Side-chain changes in a nanobody against a phage protein

The target was a phage protein with this sequence: MKLTKQEQAVIISTFISMLGTDLVNERIDKQKLESVLPIFNEMEDNTTPKQRREAMVSLLDKTIDEFLKQ

The starting binder was this nanobody: EVQLVESGGGVVQPGGSLRLSCAASGFTFSDNIMSWVRQAPGKGPEWVSSILSSGGQTLYADSVKGRFTISRDNSKNTLYLQMNSLRPEDTALYYCARDVSIFASWLGLLEIPHSSQGTLVTVSS

Structure prediction before any mutation:
């Protein structure tokens, strides 16, 4: 399954939000989190809410297709 | 218990400056990315700035770049926001957060932290 940067950002944003700060800070490598921040800052400046919703729909469709594979 | 206490807000004229502070307790401050989030009247929460745990890298929303400076003093468990060249659109309740709020902001999932009261900044003529 091949994901765009925007689709990967959807995954990261969603799971960090759902897991919450305590668990993320405890269990996810701090260096990884800190390396991803500037990329998100740039993407916030270069994407629209419509583009982000389109990435969410595309990610869902690709994930359903992959999940259905035997 | 996690506590974040903001201070330094007030009323200023456009072009003025304020320095906000956030006193942190109940967690290892030096291990956390820290952020400022604001909420203007009638609007949703807006991410303003973040600073890495070491203080070595800072990130800003385009709306505040060049005017605001985030900093931290890990020895005092304190986060700061220096706000210069203030504009009426900067009027908001400002909150500090220990979470990675820029990630949540990207999808519109950002929520105001329940552990803090915020500090009010009013910029008016």
């Amino acid at each position: 399954m091949k994901l765009t940067k925007q689709e990967q950002a959807v995954i990261i944003s969603t799971f960090i939000s759902m897991l919450g700060t305590d668990l993320v800070n405890e269990r996810i490598d701090k260096q990884k989190l800190e390396s991803v921040l500037p990329i998100f800052n740039e993407m916030e400046d270069n994407t629209t809410p419509k583009q982000r919703r389109e990435a969410m729909v595309s990610l869902l469709d690709k994930t359903i297709d992959e999940f259905l594979k035997q | 218990e996690v506590q974040l206490v903001e201070s330094g807000g007030g009323v200023v004229q456009p072009g003025g400056s304020l320095r906000l502070s956030c006193a942190a307790s109940g967690f290892t401050f030096s291990d956390n990315i820290m952020s400022w989030v604001r909420q203007a009247p009638g609007k949703g929460p807006e991410w303003v700035s973040s600073i890495l745990s070491s203080g070595g890298q800072t990130l800003y929303a385009d709306s505040v770049k060049g005017r605001f400076t985030i900093s931290r003093d890990n020895s005092k468990n304190t986060l700061y926001l220096q706000m210069n060249s203030l504009r009426p659109e900067d009027t908001a309740l400002y909150y500090c957060a220990r979470d990675v709020s820029i990630f949540a902001s990207w999808l519109g999932l950002l929520e105001i932290p329940h552990s803090s009261q915020g500090t009010l900044v009013t910029v008016s003529s």

Every structure and every statement about binding here came from computation, and none from experiment.

The first variant, V100N in the binder, was predicted to bind about as tightly as the starting design. Valine had rested against the target's I16, and asparagine, similar in size but polar, did the same. This contact apparently did not require a hydrophobic side chain. The starting design remained the baseline, the best design so far and the one on which the next change was made.

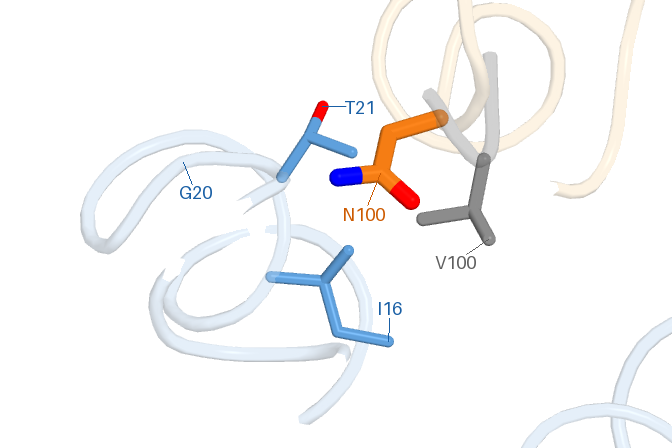
V100N beside target I16 and T21, with the old side chain in gray, the new one in orange and target residues in blue. These views use one predicted model apiece and draw its polar contacts as dashes; the description keeps to bonds found in a majority of the models.

V100I also left predicted binding essentially unchanged. Isoleucine kept the contact with target I16, and its extra carbon reached target V24. Touching more of the target brought no evident benefit here, so the baseline kept its valine.

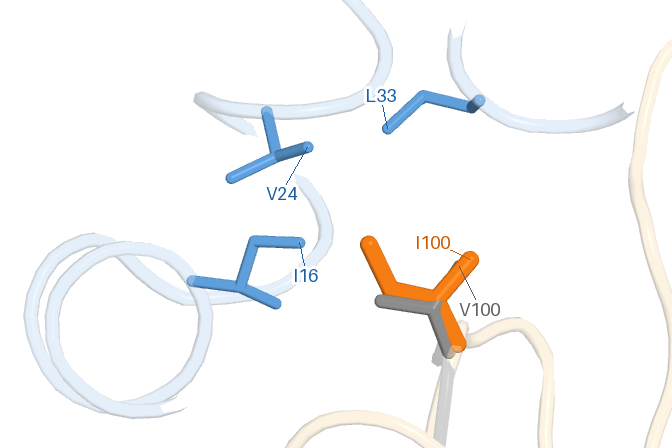
V100I with target I16, V24 and L33.

With L107Y, predicted binding was weaker. Leucine had lain against S13 on a target helix, whereas the tyrosine variant could not be placed on the target with confidence. A long, rigid ring may have been too much for the space, although there were no reliable new contacts to confirm this. The change was dropped.

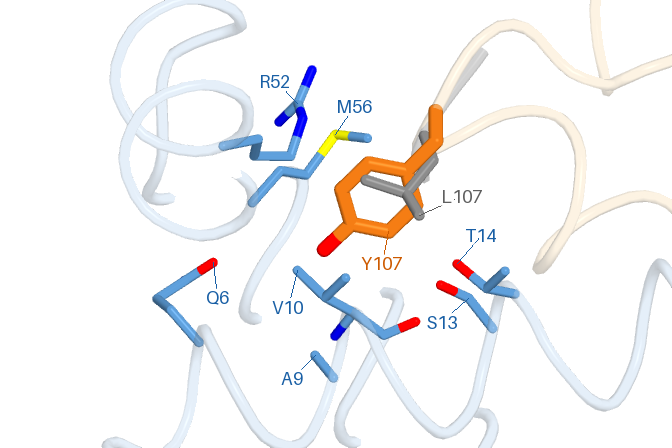
L107Y near target V10, S13, T14 and M56.

W106M gave a poorer predicted binder. Tryptophan had packed against target A9, V10, F40, E44 and R52, with a backbone hydrogen bond to R52, so it bridged parts of the target that are far apart in sequence. Methionine yielded no dependable model of the complex. It is hydrophobic too, but its thin, flexible chain probably could not stand in for a broad ring.

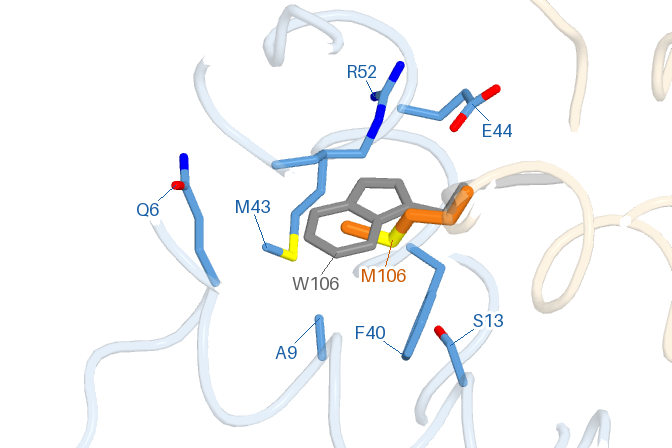
W106M among target A9, F40, E44 and R52.

The W106P variant was predicted to bind more weakly than the baseline, and its position on the target was uncertain. Proline offers little surface to replace the tryptophan's packing around target A9 and F40. It also restricts the backbone, which might have disturbed the hydrogen bond to target R52. Tryptophan stayed in the baseline.

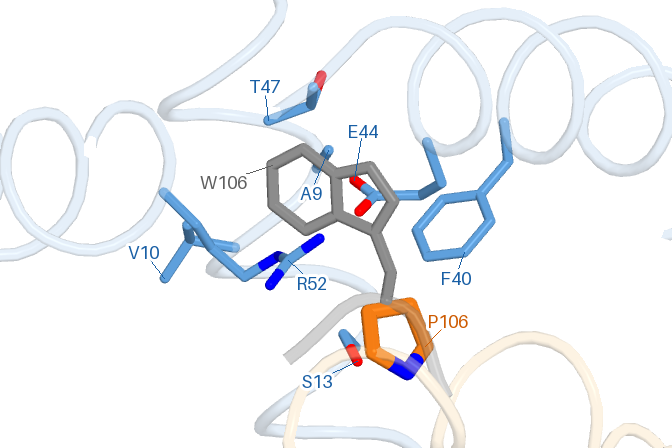
W106P with target A9, V10, F40 and R52.

W106Y was predicted to bind more tightly and became the baseline. Tyrosine preserved the packing on target A9, F40, E44 and R52 and the backbone hydrogen bond to R52, while trading target V10 for M43. Next door, binder L107 gained a contact with target T14. Set beside methionine and proline, this suggested that the site favored an aromatic ring, and that the smaller ring might let the loop settle more comfortably.

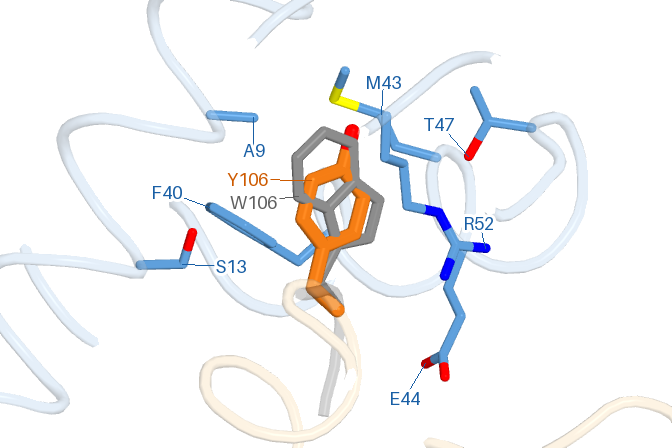
W106Y among target A9, F40, M43, E44 and R52.

Y106I made predicted binding much weaker. Where tyrosine had spanned target A9, F40, M43, E44 and R52, isoleucine left no trustworthy bound arrangement to examine. A short, branched side chain lacks a ring's reach and flat face, so hydrophobicity alone again seemed insufficient. Tyrosine was retained.

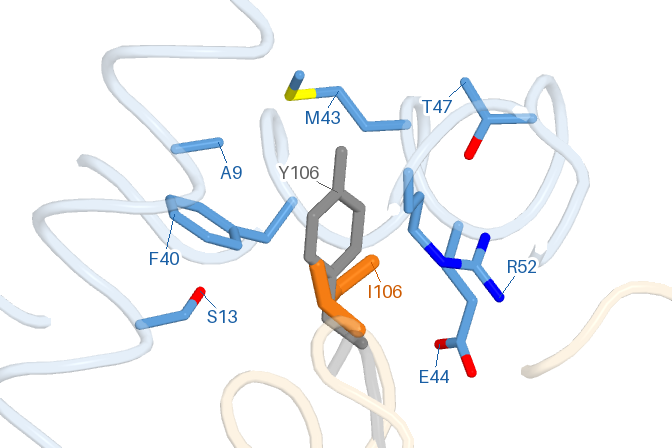
Y106I with target A9, F40, M43 and R52.

The I102V variant was a poorer predicted binder and was set aside. Isoleucine had touched target F40 and N41, while valine, one carbon shorter, touched L37 instead. The likely cost was the loss of reach toward F40 and N41, a reminder that even a conservative change can alter a residue's partners.

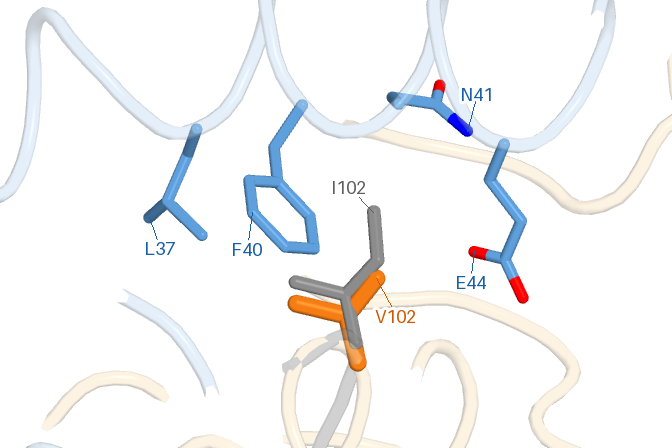
I102V beside target L37, F40 and N41.

L107Y, now made on the baseline carrying Y106, was predicted to bind much more weakly. Leucine had been nestled against target S13, T14 and M56, and with tyrosine the complex could not be modelled reliably. Having a smaller ring at binder position 106 had apparently not made room for another at 107, so leucine stayed.

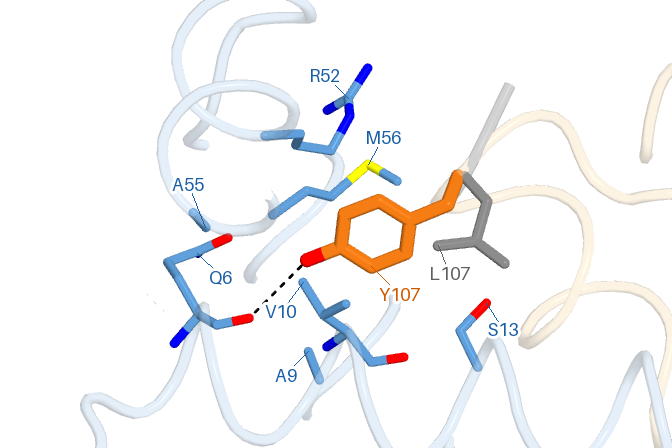
L107Y with target V10, S13, R52 and M56.

F103I produced stronger predicted binding and was carried forward. Phenylalanine had contacted target S13, I16, L33, V36, L37 and F40. Isoleucine gave up L33 and V36, kept the others, and added target I12 and a backbone hydrogen bond to S13.

Other binder residues adjusted as well: V100 picked up target L37, Y106 picked up target S13, L107 exchanged target T14 for V10, and L52 lost target L37. The more compact side chain may have let the loop sit closer to the helix bearing S13 while still covering the hydrophobic surface there.

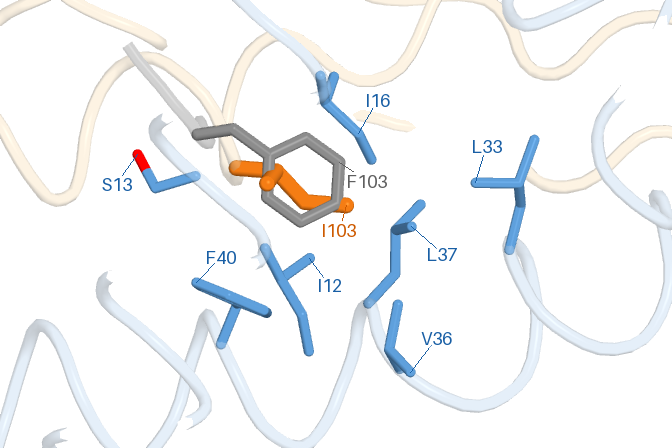
F103I among target I12, S13, I16, L33, V36, L37 and F40.

S105D gave a better predicted binder and joined W106Y and F103I in the baseline. Serine had formed a hydrogen bond with target E44, and aspartate replaced that bond with a negative charge close to the negative glutamate. Such a pairing would ordinarily be unfavorable, and the contacts did not explain the gain.

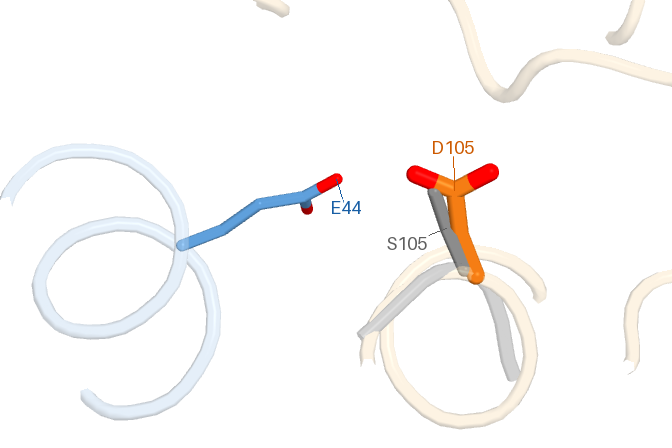
S105D next to target E44.

Predicted binding was much weaker with L107S. Leucine had packed on target V10, S13 and M56, whereas serine hydrogen-bonded to S13 through both side chain and backbone. Binder V100 also gained target I16, and binder L109 gained target T14. These additions seemingly could not repay the lost hydrophobic packing, perhaps because polar groups must give up bonds to water before bonding to each other. The baseline kept leucine.

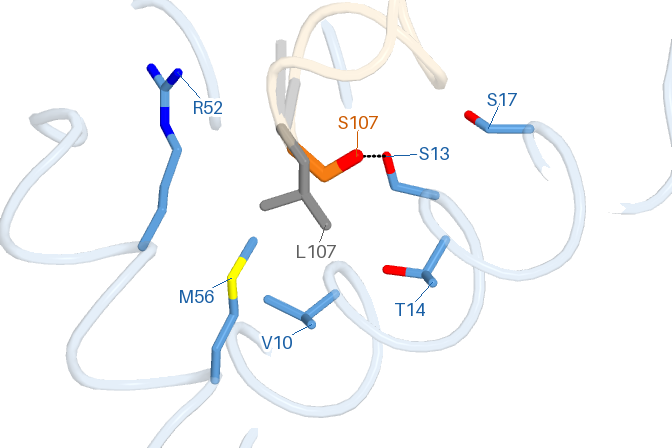
L107S near target V10, S13, T14 and M56.

I102F was a much poorer predicted binder and was not kept. The ring held on to target F40 and N41 and added L37, but the interface changed elsewhere. Binder Y60 lost its backbone hydrogen bond to target N41, binder K65 lost its salt bridge with target D45, and binder V100 moved from target L37 to I16. The extra bulk probably nudged the nanobody away from those polar partners. With valine also unfavorable, position 102 appeared to accept only a narrow range of sizes.

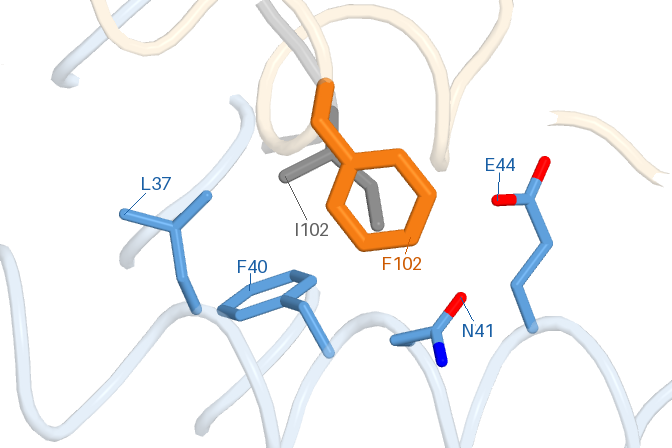
I102F beside target L37, F40, N41 and E44.

I103F, which put the starting residue back, was predicted to bind much more weakly than the baseline. Phenylalanine regained target L33 and V36 and kept the backbone hydrogen bond to S13, but no longer packed against that serine. Binder D99 also lost its hydrogen bond to target T21. Because the bond to S13 survived, it was unlikely to be the whole reason for isoleucine's advantage, and overall fit seemed a better explanation. Isoleucine remained.

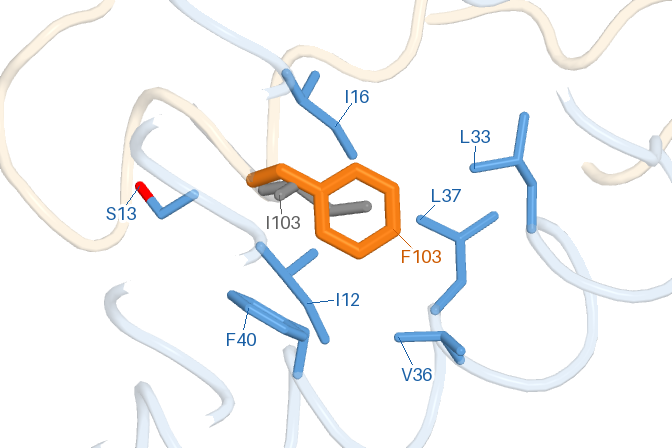
I103F among target I12, S13, I16, L33, V36 and F40.

With L107I, predicted binding became much weaker. Isoleucine touched target V10, S13 and M56 just as leucine had, and added T14, while binder V100 gained target I16. Nothing in these contacts accounted for the loss. Isoleucine branches closer to the backbone and might have strained the loop, but that was only a conjecture. The change was discarded.

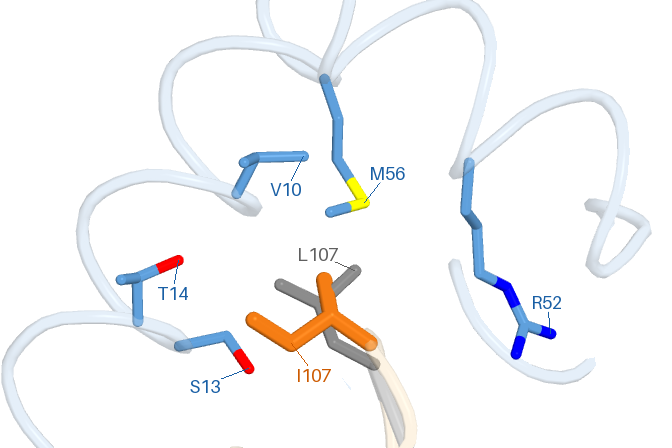
L107I with target V10, S13, T14 and M56.

Y106S yielded a much poorer predicted binder. Tyrosine had by now been lying against target A9, S13, F40, M43, E44 and R52, and the serine variant had no convincing placement on the target. Serine has a hydroxyl group but no ring, so the result fitted the idea that the ring's packing mattered at this position. The baseline was unchanged.

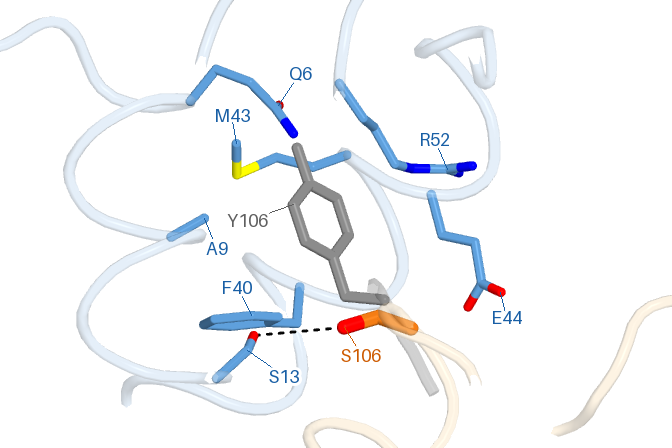
Y106S among target A9, S13, F40, M43, E44 and R52.

The return to tryptophan, Y106W, was predicted to bind more weakly. The larger ring gained packing on target Q6 and V10 and hydrogen bonds to target T47 and the backbone of M43, while binder V100 gained target I16. It kept the backbone bond to target R52 but lost the packing on S13 and E44. Tyrosine, which stayed, had thus come out ahead in both directions, possibly because its shape suited the site in a way that extra hydrogen bonds could not offset.

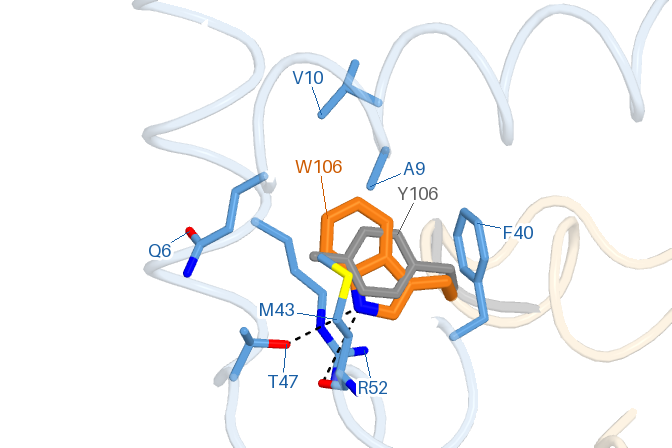
Y106W with target Q6, V10, F40, M43, T47 and R52.

D31W, in the nanobody's first binding loop, weakened predicted binding and was left out. Both residues made a backbone hydrogen bond to target K30, and the large ring found no packing of its own. Binder D62 gained a contact with target D45, but binder I33 lost target L33, and binder D99 lost its hydrogen bond to target T21. The cost therefore seemed indirect, arising from small shifts across the interface.

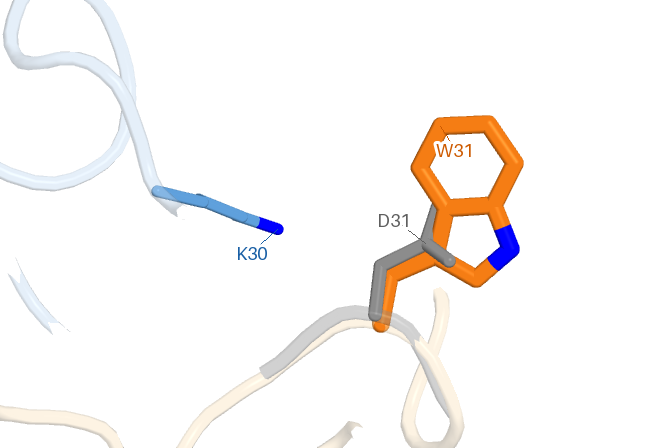
D31W next to target K30.

The binder change I33D was predicted to make binding much weaker. Isoleucine had packed on target L33, E34 and L37, whereas aspartate touched only E34 and brought like charges together. Backbone hydrogen bonds from binder S53 to target E34 and from binder R98 to target N25 also disappeared. Lost hydrophobic cover and charge repulsion may both have contributed, and this variant could not separate them. Isoleucine was kept.

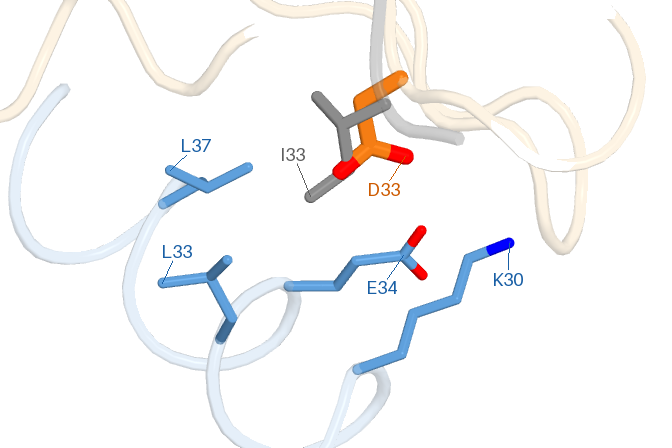
I33D beside target K30, L33, E34 and L37.

The best design overall carried F103I/S105D/W106Y and was predicted to bind much more tightly than the start, with a confidently modelled interface.

Its sequence was: EVQLVESGGGVVQPGGSLRLSCAASGFTFSDNIMSWVRQAPGKGPEWVSSILSSGGQTLYADSVKGRFTISRDNSKNTLYLQMNSLRPEDTALYYCARDVSIIADYLGLLEIPHSSQGTLVTVSS

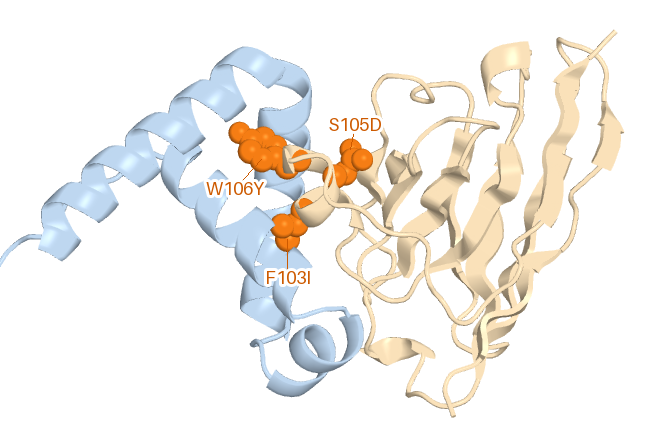
The whole final complex, with the target in pale blue, the binder in pale orange and the side chains of F103I/S105D/W106Y as orange spheres.

Against this largely helical site, the predictions favored a closely fitted run of hydrophobic and aromatic side chains in the nanobody's third binding loop. Binder position 102 did best with isoleucine against target F40 and N41, and position 103 with isoleucine against target I12, S13, I16, L37 and F40. Position 106 called for an aromatic ring, tyrosine ahead of tryptophan, between target A9, F40, M43 and R52. Position 107 preferred leucine against target V10, S13 and M56. Aspartate was favored over serine at 105 for reasons the contacts left open, and position 100 tolerated valine, isoleucine or asparagine in the starting design.

Outside that loop, the predictions favored keeping binder I33 as a hydrophobic partner for target L33 and L37. The best model also had salt bridges from binder K65 and R98 to target D45 and D22, respectively, and hydrogen bonds from binder S53, Y60 and D99 to target E34, N41 and T21. Those binder residues were never varied, but several poorer predicted binders lost some of their bonds. The choices to avoid, by these predictions, were aromatic rings at binder positions 102, 103 and 107, valine at 102, serine or isoleucine at 107, a non-aromatic residue at 106, tryptophan at 31 and aspartate at 33.